# Substitutions in a nanobody against a DUF3368 domain-containing protein

The surface that the nanobody covered on its target, a DUF3368 domain-containing protein from Thermoanaerobacteraceae, combined helices, a short strand and their connecting loops. It presented phenylalanine and isoleucine side chains among lysines, asparagines and acidic residues.

Target sequence: MRKVVANSTPLIILSNINKIKILEQLYGTIYVPFGVFEEVNFAGDFKNYDFIKIVNIKNKEAKQFFPVSLHKGEIEVMILAKEINADLCIIDDYLARKHAKNLGLTVTGTLGVLIKSTENCTMKS

Starting nanobody: QVQLQESGGGLVQAGGSLRLSCAVSGIIVSTNYMYWYRQAPGKQRELVAIIDRDGDTAYADSAKGRFTISRDNTKNTVYLQMDNLKPEDTAVYYCNANFGGSDYWGQGTQVTVSS

In silico complex, binder last:
Amino acid sequence: MRKVVANSTPLIILSNINKIKILEQLYGTIYVPFGVFEEVNFAGDFKNYDFIKIVNIKNKEAKQFFPVSLHKGEIEVMILAKEINADLCIIDDYLARKHAKNLGLTVTGTLGVLIKSTENCTMKS
Amino acid sequence: QVQLQESGGGLVQAGGSLRLSCAVSGIIVSTNYMYWYRQAPGKQRELVAIIDRDGDTAYADSAKGRFTISRDNTKNTVYLQMDNLKPEDTAVYYCNANFGGSDYWGQGTQVTVSS
């Protein structure tokens, strides 16, 4: 099963344009760290999406190796991605994406998700 | 009609324990995400604990290691076991569920932790 971790901004953007279910269609289950869920809780009704699995990171000590300029949610995404050997991280923030790539994580953004969804639809027809 | 009713709050000394209960009707707790939130005076309501449909749990940093969310599917009830309580845990605790696109809250139960 493909393991995908998402940050707050992609979730919020996709929800605001009524495209959040594309994540289920492309990836199945989306793993979301608790810190990310805390952020999105004010932005919408993310509680309703069965495909979003909220998890705690286990290695909280790893937080100390991250720059203070990164947001808590972004740090948790990268830690969780390492813990579960994620196949993909969905992150939009430039510095967070750069740091994730330096850790050897595979990264896409909201635009990459949308492009992938249209490619799958177009290619099948 | 979906209803959530919290109980089990009270006054307790620091280091003590309380078990909160949330009796649920109108939805099945084992097929929904269930949440505990809390709100201290003058602060925003904050998420404390989650139990998902698989029975997997997640916690806020302030609660992890001290609080345990659980459920009893035969009683359709959600629990929050709170151990090693601190004055900072003083708040109104709310049970919460989202069903059919609507957010449902209990009335809340007061937890007061004295030093």

All structures and binding effects were predicted from computer models of the interface, not measured. Numbering is sequential along each chain and follows no antibody scheme.

In the starting model, binder Y35, L47 and I50 covered the patch formed by target F34 and F37. Acidic residues in CDR2 paired with target K53, while CDR3 met target K47 and N48. The starting nanobody was the first working design, meaning the best so far, on which the next substitution was made and against which it was judged.

## 1. G101→L

G101→L in CDR3 was predicted to weaken binding greatly. Glycine had only grazed target N48, and with leucine the nanobody could not be placed reliably. The loop may have lacked room for a bulky hydrophobic group, but no contacts were available to confirm this. Glycine was retained.

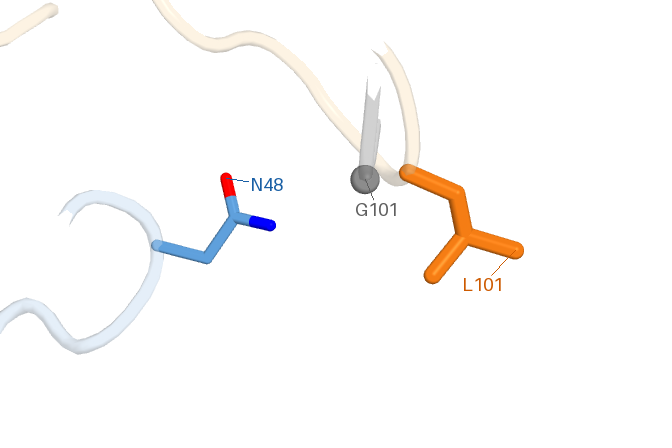
Binder G101→L laid onto the earlier pose, with the old residue in gray, the new one in orange and target N48 in blue. In every panel, a dashed line is a polar contact in that particular model; the description keeps to bonds found in a majority of the models.

## 2. Y33→T

Y33→T in CDR1 was predicted to improve binding. Tyrosine had hydrogen-bonded to the backbone of target I52 and rested against target I54, whereas the smaller threonine made no persistent contact. Lost contacts do not explain a gain, although the large ring may have been awkward to accommodate beside the strand. T33 entered the working design.

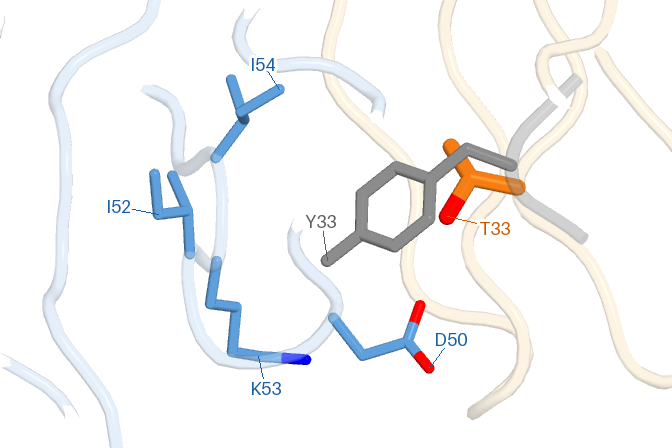
Binder Y33→T beside target D50, I52, K53 and I54.

## 3. N98→G

With N98→G in CDR3, predicted affinity was higher. Asparagine had hydrogen-bonded to target D45 and N48 and leaned on target K47, while glycine only brushed K47 and N48. Binder A58 also lost its packing with target I54, and binder K64 its hydrogen bond to the backbone of target I57.

Removing the side chain may have let the loop settle closer, since the backbone of binder G101 now bonded to target N48. G98 was carried forward with T33.

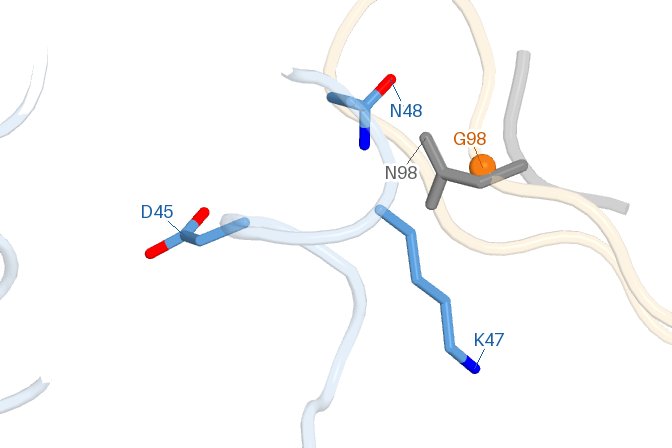
Binder N98→G with target D45, K47 and N48.

## 4. I50→Y

The CDR2 substitution I50→Y was predicted to impair binding severely. Isoleucine had packed against both F34 and I54 of the target. Tyrosine kept the I54 contact and added a hydrogen bond to that residue's backbone, but lost F34. A compact hydrophobic bridge between helix and strand seemed more valuable than the new polar bond, and I50 stayed.

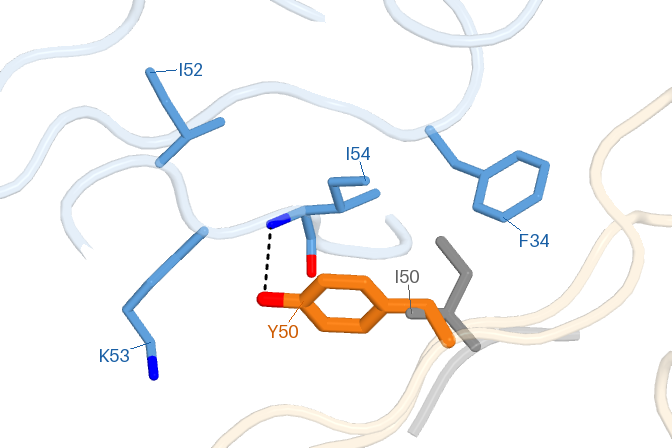
Binder I50→Y among target F34, I52, K53 and I54.

## 5. A58→G

Predicted affinity was much lower after A58→G in CDR2. The alanine methyl group had rested on target F34. Glycine instead made a backbone hydrogen bond to target N56, and the nanobody shifted.

Binder D52 gained contacts with target V55 and N56, but both it and binder D54 lost their salt bridges to target K53, which now lay near the like charge of binder R53. Binder Y37 also lost its hydrogen bond to target K47. The methyl group probably helped hold the interface in register, and alanine was kept.

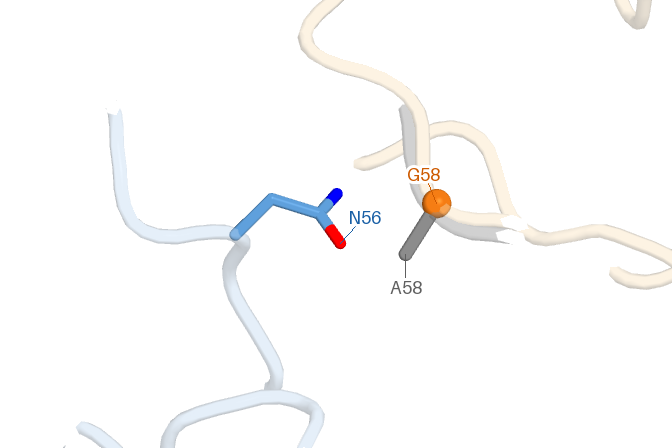
Binder A58→G near target N56, with the old binder laid onto the new pose.

## 6. R53→T

R53→T in CDR2 was predicted to weaken binding sharply. Arginine had lain against target D50 and formed a salt bridge with it, but the short, neutral threonine scarcely reached it. Loss of this charge pair was the likely cost, and the working design kept R53.

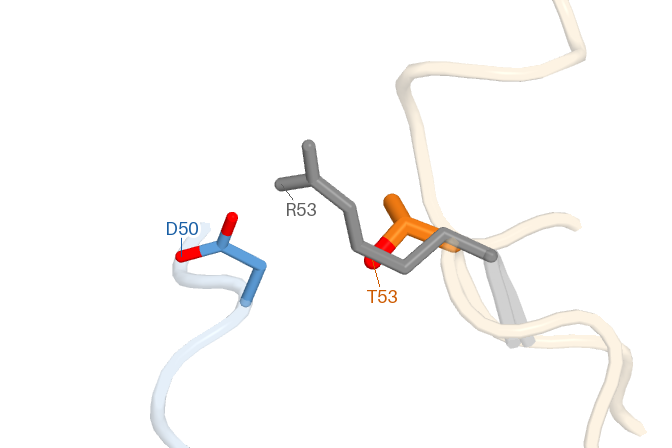
Binder R53→T opposite target D50.

## 7. G101→D

G101→D in CDR3 was predicted to impair binding. The glycine backbone's hydrogen bond to target N48 gave way to a bond between aspartate and target Y49. Binder A58 gained packing with target V55, while binder Y37 lost its hydrogen bond to target K47. The new contacts apparently did not repay these losses and the cost of accommodating a charge, so the substitution was dropped.

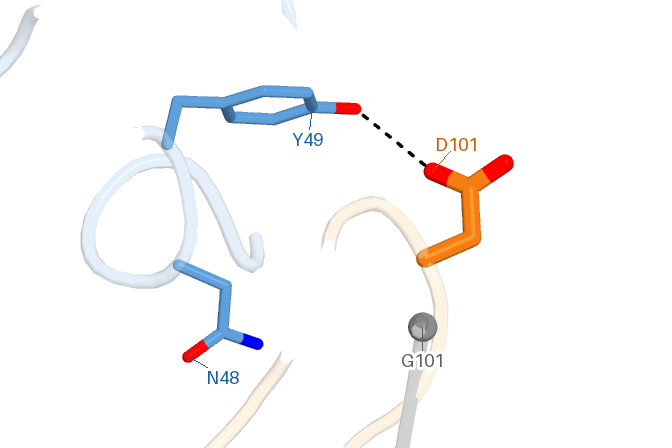
Binder G101→D beside target N48 and Y49.

## 8. G98→R

G98→R in CDR3 gave a lower predicted affinity. Where glycine had hardly met the target, arginine packed along target D45, K47 and N48, forming a salt bridge with D45 and a hydrogen bond with N48. Binder K64 also regained its bond to the backbone of target I57.

These richer contacts did not explain the decline. Like the original asparagine, arginine may have hindered a loop shape that glycine allowed. G98 remained.

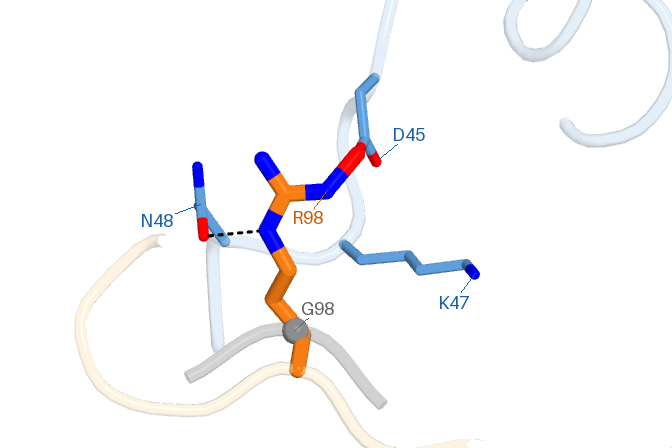
Binder G98→R with target D45, K47 and N48.

## 9. G98→E

At the same position, G98→E was predicted to weaken binding greatly. Glycine had skimmed target K47 and N48, but the glutamate design yielded no dependable arrangement to compare. Added bulk and repulsion from target D45 were possible causes, though neither could be confirmed. The working design was unchanged.

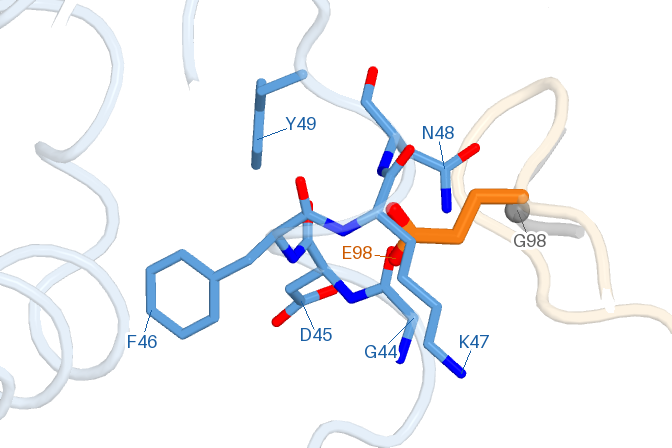
Binder G98→E laid onto the earlier pose, beside target residues G44 to Y49.

## 10. G101→T

G101→T in CDR3 left predicted affinity about the same. Threonine gave up glycine's backbone hydrogen bond to target N48 and kept only a glancing contact. That particular bond therefore seemed dispensable when the replacement was small, polar and neutral. With no gain, the design was not adopted.

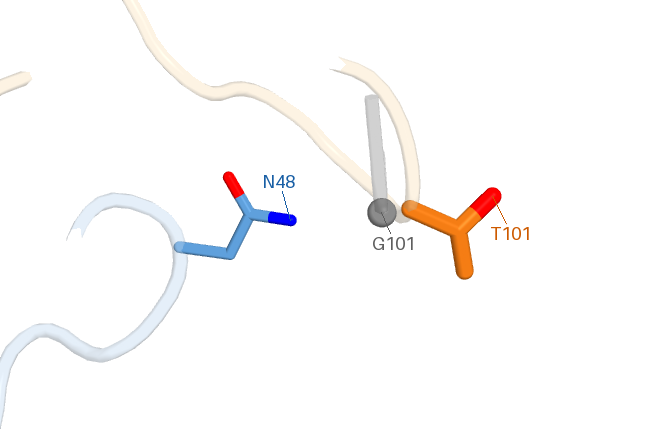
Binder G101→T near target N48.

## 11. G101→E

Predicted affinity was lower with G101→E in CDR3. The backbone bond to target N48 again dwindled to a marginal contact, and binder A58 gained packing with target V55. Because threonine had lost the same bond without penalty, glutamate's charge or length was the likelier cause, and the aspartate result also pointed to charge. G101 was kept.

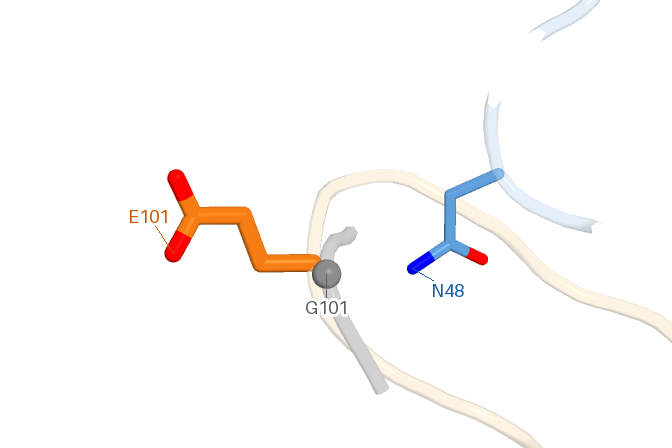
Binder G101→E near target N48.

## 12. D54→N

D54→N in CDR2 was predicted to strengthen binding. Aspartate had formed a salt bridge with target K53, which the neutral asparagine touched only lightly. Elsewhere, binder framework residues Y37 and W105 gained packing against target F42.

Binder D52 and D56 already paired with the same lysine, so another carboxylate may have added more crowding of negative charge than useful attraction. The new aromatic packing may also have contributed. N54 joined T33 and G98 in the working design.

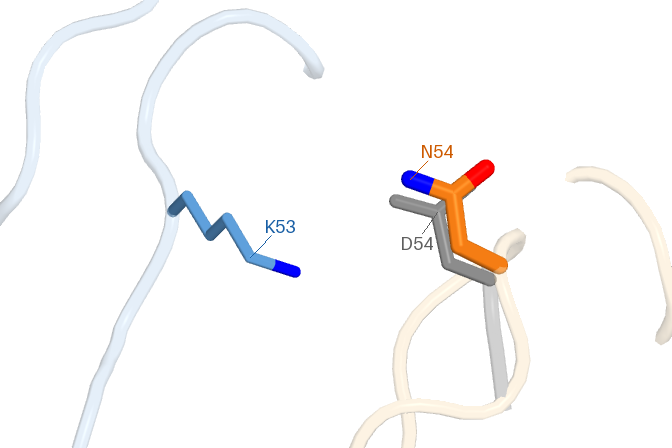
Binder D54→N beside target K53.

## 13. D52→V

D52→V in CDR2 was predicted to impair binding severely. Aspartate had formed a salt bridge with target K53, and with valine no reliable binding orientation emerged. A nonpolar side chain cannot replace that pairing, which may have mattered more once binder position 54 was neutral. D52 was retained.

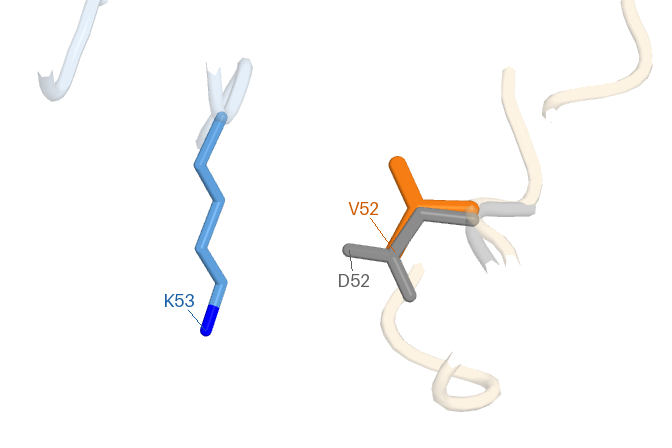
Binder D52→V with target K53.

## 14. D52→E

D52→E, at the same CDR2 position, lowered predicted affinity. Glutamate preserved the charge, but exchanged the salt bridge with target K53 for a hydrogen bond to the backbone of target I54. Its extra methylene group probably put the carboxylate out of position for the lysine, suggesting that length mattered as well as charge. Aspartate stayed.

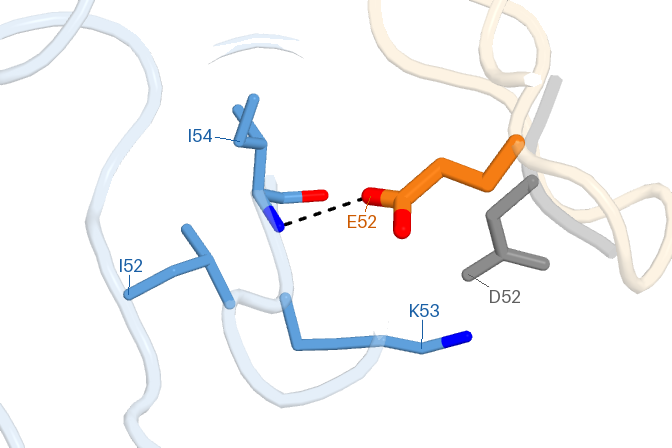
Binder D52→E along target I52, K53 and I54.

## 15. D56→K

With D56→K in CDR2, predicted affinity was far lower. The salt bridge to target K53 disappeared, and the new lysine found no lasting partner. Reversing the charge probably turned attraction into repulsion. The design was set aside.

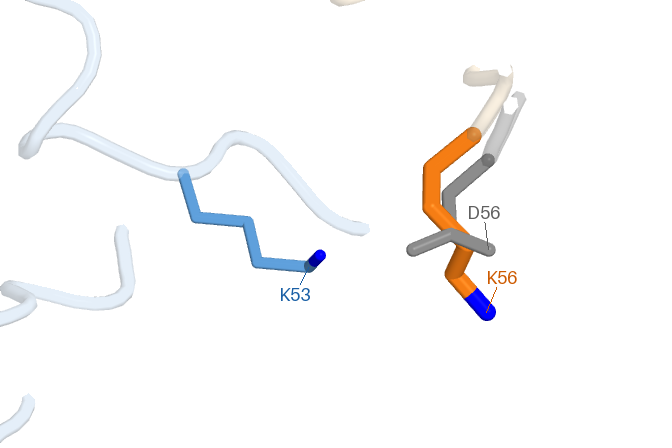
Binder D56→K opposite target K53.

## 16. D56→N

D56→N in CDR2 was predicted to weaken binding. Asparagine still lay against target K53 but could not form the salt bridge. Binder N32 and T33 gained hydrogen bonds to target N48, and binder Y35 bonded to the backbone of target K47, while binder Y37 lost its contacts with target N41 and F42.

Neutralizing the charge cost less than reversing it, consistent with an electrostatic role, although the other rearrangements may have contributed. D56 was kept.

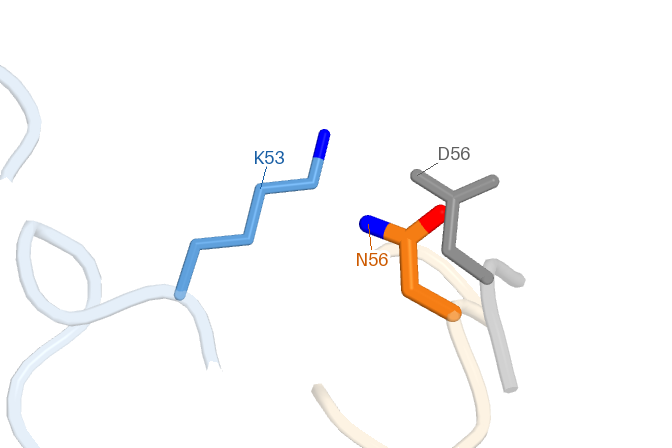
Binder D56→N beside target K53.

## The final design

The best design combined Y33→T, N98→G and D54→N, and its predicted affinity was far higher than that of the starting nanobody. Its interface was modelled with confidence.

Final nanobody: QVQLQESGGGLVQAGGSLRLSCAVSGIIVSTNTMYWYRQAPGKQRELVAIIDRNGDTAYADSAKGRFTISRDNTKNTVYLQMDNLKPEDTAVYYCNAGFGGSDYWGQGTQVTVSS

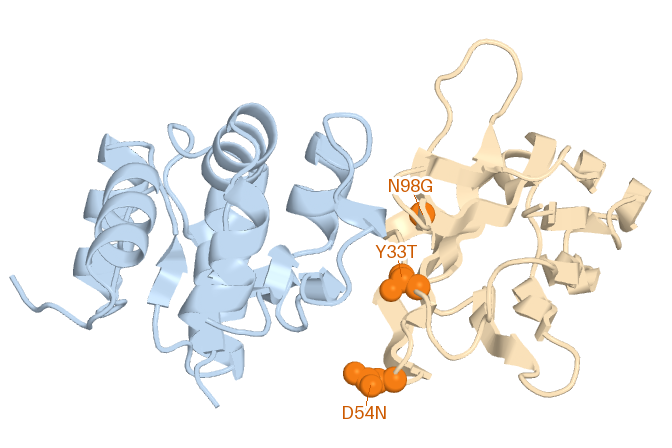
The final complex, with the target in pale blue, the binder in pale orange and the side chains that differ from the start as orange spheres.

## What this target wants from a binder

The predictions favored compact hydrophobic side chains over target F34, F37 and I54. Binder Y35, L47, I50, A58 and A60 covered this patch, and either tyrosine at 50 or glycine at 58 carried a large predicted penalty. Binder Y37 and W105 added aromatic packing with target F42, although neither position was varied.

In CDR2, the predictions favored precisely placed charges: aspartates at binder 52 and 56 for target K53, arginine at binder 53 for target D50, and neutral asparagine at binder 54. Every substitution tried at 52, 53 or 56 broke a charge pair and lowered predicted affinity.

In CDR3, they favored glycine at 98, with the backbone of binder residues 99 to 102 hydrogen-bonding to target N48 and binder N96 and D103 engaging target K47. Binder position 101 accepted glycine or threonine, but disfavored leucine and acidic residues. In CDR1, threonine was preferred to tyrosine at 33. The predictions thus argued against choosing side chains merely for their extra contacts, since each retained substitution gave up direct contacts of its own.